A phenylalanine on a loop of the target is the landmark of this site: its ring meets both CDR1 and CDR3 of the starting nanobody. The target is an energy-coupling factor transport system ATP-binding protein from Bacillota. Every structure and every effect on binding described here is computed, and none is measured.

Target sequence: MTDFITISNMNCSIRDIHILKDISLVFTDKGFTSLTGPNGSGKTTLGKVMTGILPFQSGQVSIEGKDIRSMSLPQIGRKIGYLFQNPDKQIFAPTVFEELAFGMKFKNCGEDEIRERTDEMLDIFDLKSIRDSTSYFLSQGEKQRLAIAAVLLNDPEFLILDEPTTGLDIKRKEDLSRYLDRIKSKVGILMISHDKSFIDRHSDRIIKLEGGCVKYDKRC

Starting nanobody: QVQLVESGGGSVQPGESLRLSCQASGRNFELFFLAWYRQAPGKQRELVARISNEGYPYYGDSAWGRFTISRDNTRNTVYLQMTSLNVEDTAVYYCNGLIRVFFSFGFPEEYWGRGTQVTVSS

Numbering runs sequentially along each chain, with no antibody scheme, which makes that phenylalanine Phe92. The site also includes the target's hydrophobic Ile53, Leu73 and Pro74, and its polar Lys89, Gln90 and Glu99. Each mutant is built on, and compared with, the best design so far, called the template.

## Ser104 to Asp

The binder's Ser104, in CDR3, rests against target Pro156. With aspartate there, predicted affinity is much lower, and the starting design remains the template.

The mutant cannot be placed reliably on the target, so there are no new contacts to read. One possibility is that the carboxylate is unwelcome near target Asp155, the proline's neighbour.

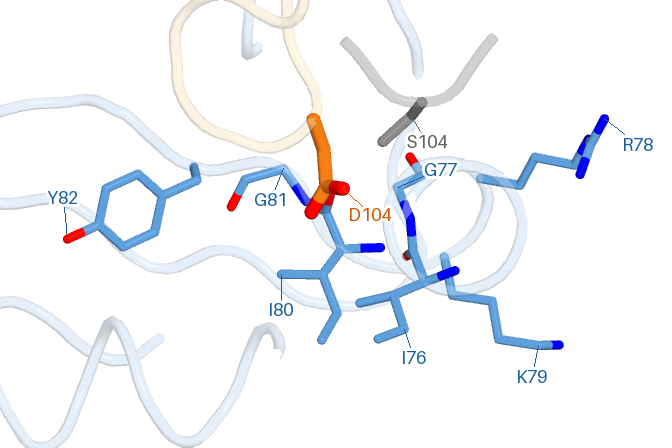
Ser104 (gray) to Asp (orange), with the mutant laid onto the template's pose and target residues Ile76 to Tyr82 in blue. Each close-up shows one of several predicted models, with close polar atoms joined by dashes; the discussion ignores those that don't recur across predictions.

## Leu31 to Lys

In CDR1, Leu31 lies against target Lys89 and Phe92. Replacing it with lysine makes the modelled interaction stronger, and this mutant becomes the template.

Lys31 keeps those contacts, reaches target Asp88 and Ile91, and hydrogen bonds to the Ile91 backbone. Elsewhere, binder Asn53 now touches target Phe84, and binder Phe105 meets target Asp155. Lysine probably suits this loop because its methylenes can pack much as leucine does, while its amine can engage polar groups.

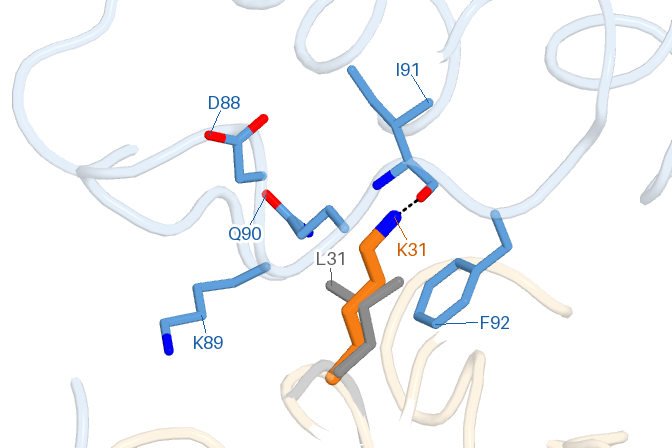
Leu31 to Lys, beside target residues Asp88 to Phe92.

## Arg50 to Leu

Arg50 in CDR2 hydrogen bonds to the backbone of target Gly52 and leans on target Leu73. Predicted affinity falls sharply with leucine, so the arginine stays.

No dependable binding geometry emerges. Leucine offers a hydrophobic surface but has neither arginine's reach nor its side-chain donors, and losing the bond to Gly52 is a plausible cause.

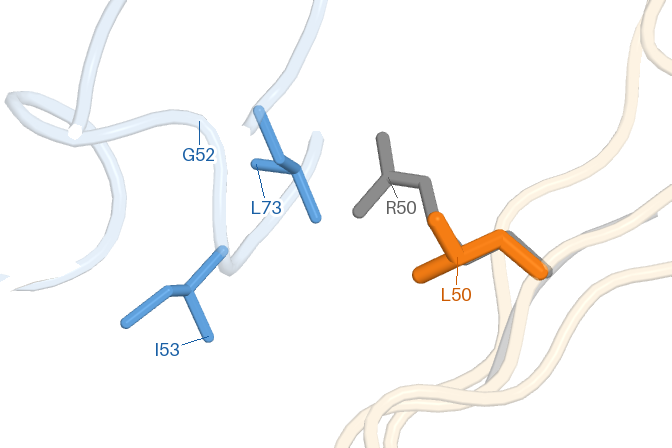
Arg50 to Leu, with target Gly52, Ile53 and Leu73.

## Phe33 to Lys

The ring of Phe33, in CDR1, sits among target Ile53, Leu73 and Phe84. The modelled interaction gets far weaker with lysine, and the replacement is dropped.

The nanobody's position becomes uncertain. Since the old partners are all hydrophobic, the likely cost is removing a broad nonpolar face and introducing a charge that none of those side chains can pair with.

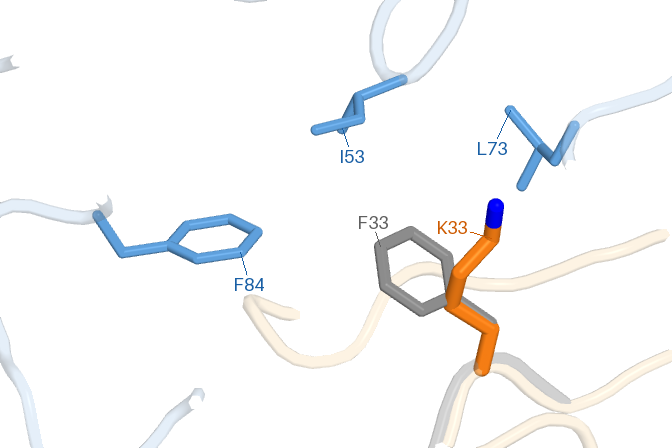
Phe33 to Lys, laid onto the template's pose, with target Ile53, Leu73 and Phe84.

## Phe102 to Thr

The binder's Phe102, in CDR3, nestles against target Thr51, Ile53, Gly77 and Tyr82. Threonine gives a much lower predicted affinity, leaving the template unchanged.

Thr102 makes a main-chain hydrogen bond with the Tyr82 backbone, but packs only against Ile53. Binder Asn53 also loses its contact with target Phe84 and its backbone hydrogen bond to target Lys89. A small, branched side chain apparently leaves too much of this hollow empty.

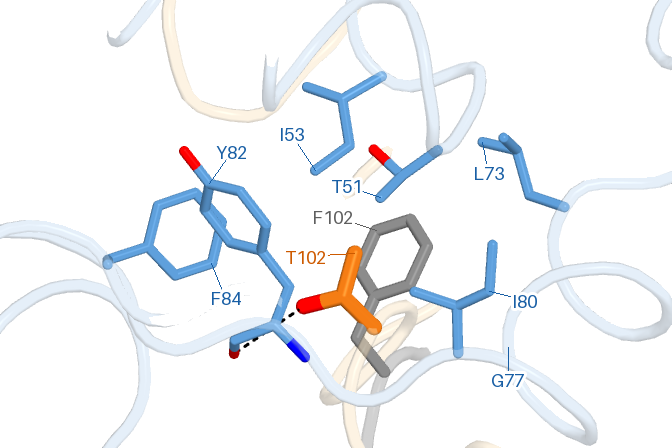
Binder Phe102 to Thr, among target residues including Thr51, Ile53, Gly77 and Tyr82.

## Gly106 to Ser

Gly106 in CDR3 only grazes target Pro74, Gly77 and Arg78. Predicted affinity is essentially unchanged by serine, and the template keeps its glycine.

Ser106 just brushes target Phe106. The position seems peripheral enough to take a small side chain without gaining from it.

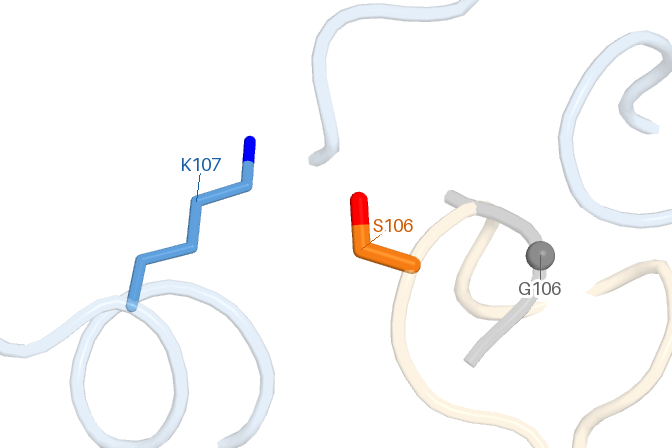
Gly106 to Ser near target Lys107, with the template laid onto the mutant's pose.

## Leu98 to Phe

Near the start of CDR3, Leu98 touches target Pro74. With phenylalanine the modelled interaction is far weaker, so leucine is retained.

The model gives no trustworthy placement for this mutant. Both residues are hydrophobic, which points to shape: a larger, rigid ring may crowd Pro74 or disturb the base of the binder's loop.

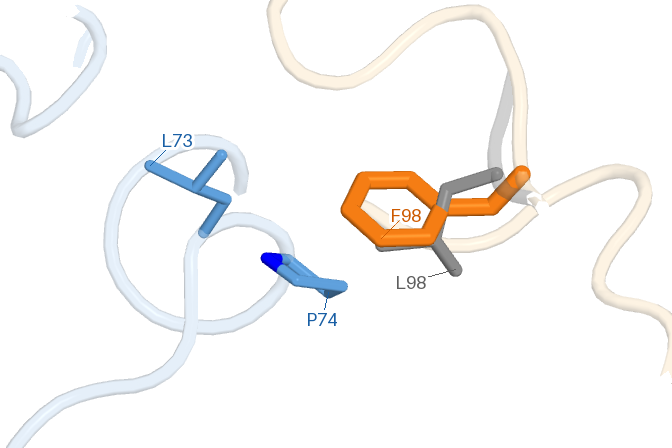
Leu98 to Phe, next to target Leu73 and Pro74.

## Phe105 to His

In the template, Phe105 of CDR3 contacts target Gly103, Lys107, Asn154 and Asp155. Predicted affinity is higher with histidine, and His105 joins Lys31 in the new template.

The histidine stays against Lys107, Asn154 and Asp155 and gives up Gly103. No new hydrogen bond appears, so the contacts alone do not explain the gain. A smaller, polar ring may simply be more comfortable among these polar neighbours.

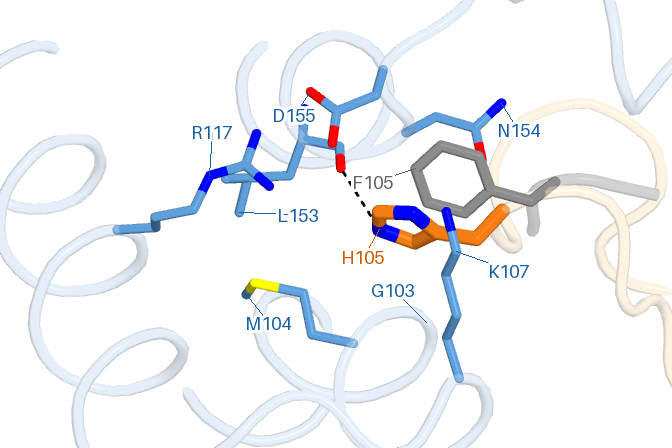
Phe105 to His, with target residues including Gly103, Lys107, Asn154 and Asp155.

## Arg100 to Ser

Arg100 in CDR3 lies against the target's Phe92 and Phe102. Shortening it to serine weakens the modelled interaction, and the mutant is set aside.

Ser100 finds a hydrogen bond to the backbone of target Lys89, but the nanobody shifts. Binder Val101 moves from target Leu73 to Phe92, binder Phe102 leaves target Thr51 and Ile53 for Leu73, and binder Phe103 picks up Thr51. The long arginine probably helps hold CDR3 in register.

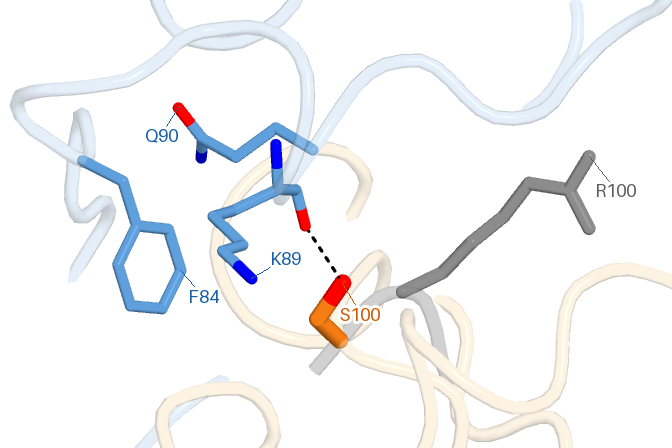
Arg100 to Ser, with the template laid onto the mutant's pose beside target Phe84, Lys89 and Gln90.

## Tyr58 to Met, Ile99 to Ser and Phe103 to Gln

Tyr58 in CDR2 rests on target Pro55. In CDR3, Ile99 touches target Phe92, and Phe103 meets target Ala150 and Asn154. Together the three replacements raise predicted affinity, and all pass into the template.

Met58 has only glancing contact with target Gly52 and Pro55, while Ser99 still touches Phe92. Gln103 lies against target Gln90 and hydrogen bonds to its backbone, its side chain and target Glu99. Binder Asn28 gains a hydrogen bond to the Phe92 backbone, and binder Phe32 now packs against that residue. The glutamine's polar network is an attractive explanation, but no mutant separates it from the other two replacements.

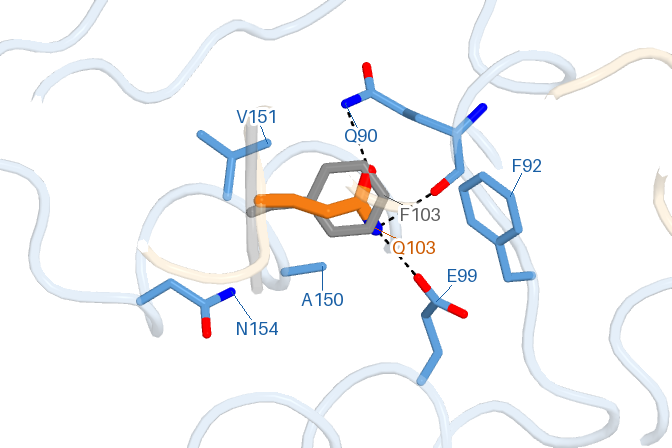
Phe103 to Gln, with target Gln90, Phe92, Glu99, Ala150, Val151 and Asn154.

## Asn28 to Phe, Arg50 to Leu and Phe102 to Ile

Asn28 in CDR1 touches target Phe92 and bonds to its backbone. Binder Arg50 engages target Gly52 and Leu73, and binder Phe102 fills the hollow by target Tyr82. The modelled interaction gets much weaker with this combination, and none of it is kept.

There is no reliable complex to inspect. Arg50 to Leu was very damaging alone and may be enough to account for this, so the other replacements cannot be judged individually.

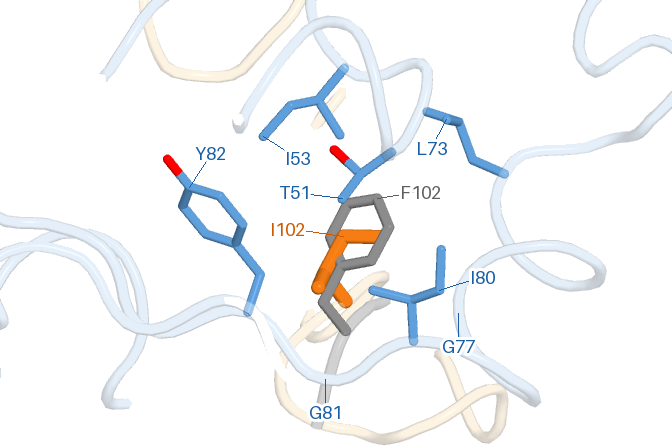
Binder Phe102 to Ile, among target residues including Thr51, Ile53, Gly77 and Tyr82.

## Lys31 to Leu, His105 to Phe and Gly106 to Pro

Binder Lys31 contacts target Lys89 and Phe92 and bonds to the Ile91 backbone. In CDR3, His105 touches target Asp155, and Gly106 skims target Gly77 and Arg78. Predicted affinity is lower for this mutant, so the template stands.

Leu31 keeps the packing but lacks the hydrogen bond, and Phe105 turns to the target's Phe102 and Gly103. Pro106 meets target Lys107 and makes a backbone hydrogen bond to Arg78. Binder Tyr56 gains target Lys48, but binder Phe32 leaves Phe92 and binder Asn53 loses its bond to Lys89. Undoing two earlier gains plausibly explains the decline, leaving proline's own effect unknown.

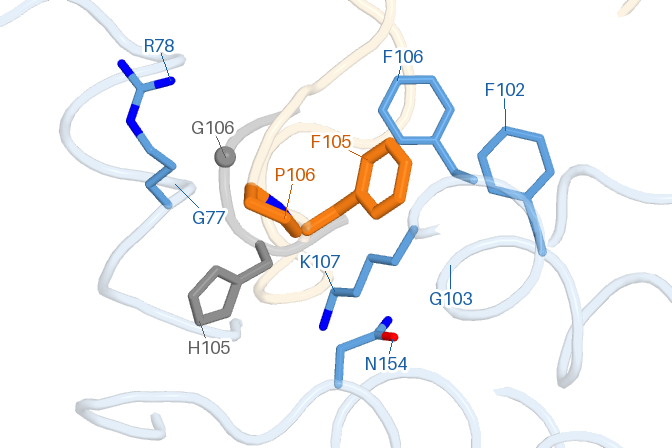
His105 to Phe and Gly106 to Pro, with target residues including Arg78, Phe102, Gly103 and Lys107.

## Asn28 to Met, Arg50 to Ser and Ser99 to Trp

Binder Asn28 and Ser99 both touch target Phe92, with Asn28 bonding to its backbone, while binder Arg50 holds target Gly52 and Leu73. These replacements bring a large drop in predicted affinity and are not carried forward.

Met28 and Trp99 still reach Phe92, but the hydrogen bond is gone, and Ser50 has no lasting contact with the target. Binder Phe32 and Phe33 lose target Phe92 and Phe84 respectively, and binder Asn53 no longer bonds to target Lys89. The missing arginine is again a likely contributor, though not isolated here.

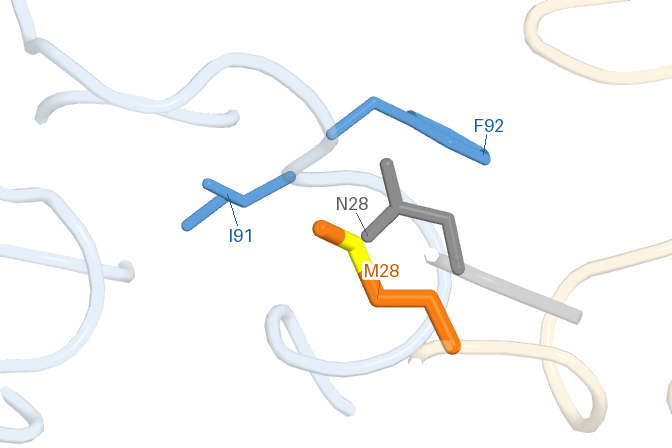
Asn28 to Met, beside target Ile91 and Phe92.

## Glu109 to Trp

Late in CDR3, Glu109 lies against the target's Phe102. The modelled interaction gets weaker with tryptophan, and glutamate stays.

Trp109 touches the same residue, so the contacts do not account for the loss. The extra bulk finds no new partner, and the lost charge may matter.

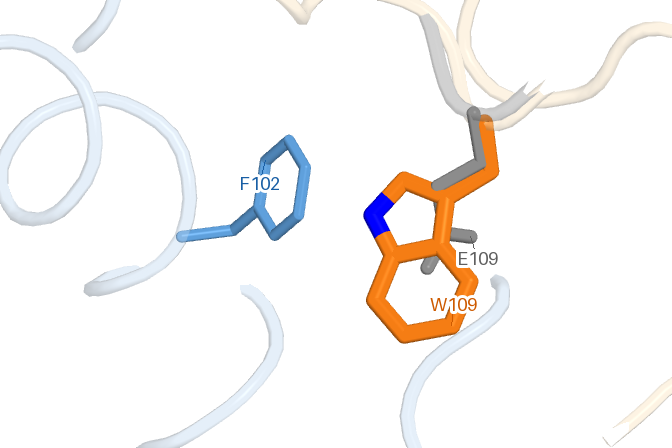
Glu109 to Trp, against target Phe102.

## The resulting design

The best design overall carries Leu31 to Lys, Tyr58 to Met, Ile99 to Ser, Phe103 to Gln and Phe105 to His. Its predicted affinity is much higher than the starting nanobody's, and its interface is modelled with confidence.

Final sequence: QVQLVESGGGSVQPGESLRLSCQASGRNFEKFFLAWYRQAPGKQRELVARISNEGYPMYGDSAWGRFTISRDNTRNTVYLQMTSLNVEDTAVYYCNGLSRVFQSHGFPEEYWGRGTQVTVSS

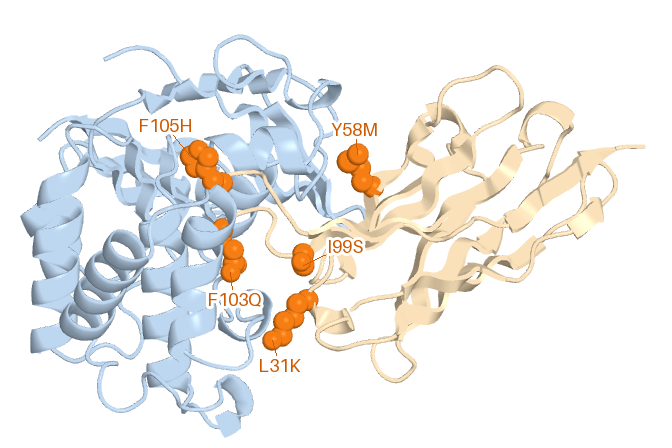
The final complex, with the target pale blue, the binder pale orange and the side chains that differ from the start as orange spheres.

The predictions favor a binder that covers the target's hydrophobic patch with well-fitted side chains: phenylalanine at 33 against Ile53, Leu73 and Phe84, phenylalanine at 102 beside Tyr82, and leucine at 98 on Pro74. They also favor arginine at 50, reaching the backbone of target Gly52, and at 100, where in the final complex it lies against the target's Phe92 and Phe102 and forms a salt bridge with Glu99.

Where the target is polar, the models prefer polar partners: lysine at 31 for the Ile91 backbone, histidine at 105 beside Asp155 and, tested only in combination, glutamine at 103 for Gln90 and Glu99. Binder position 106 accepts glycine or serine. The replacements to avoid, on these predictions, are aspartate at 104, lysine at 33, bulky aromatics at 98 or 109, and shorter side chains at 50, 100 or 102.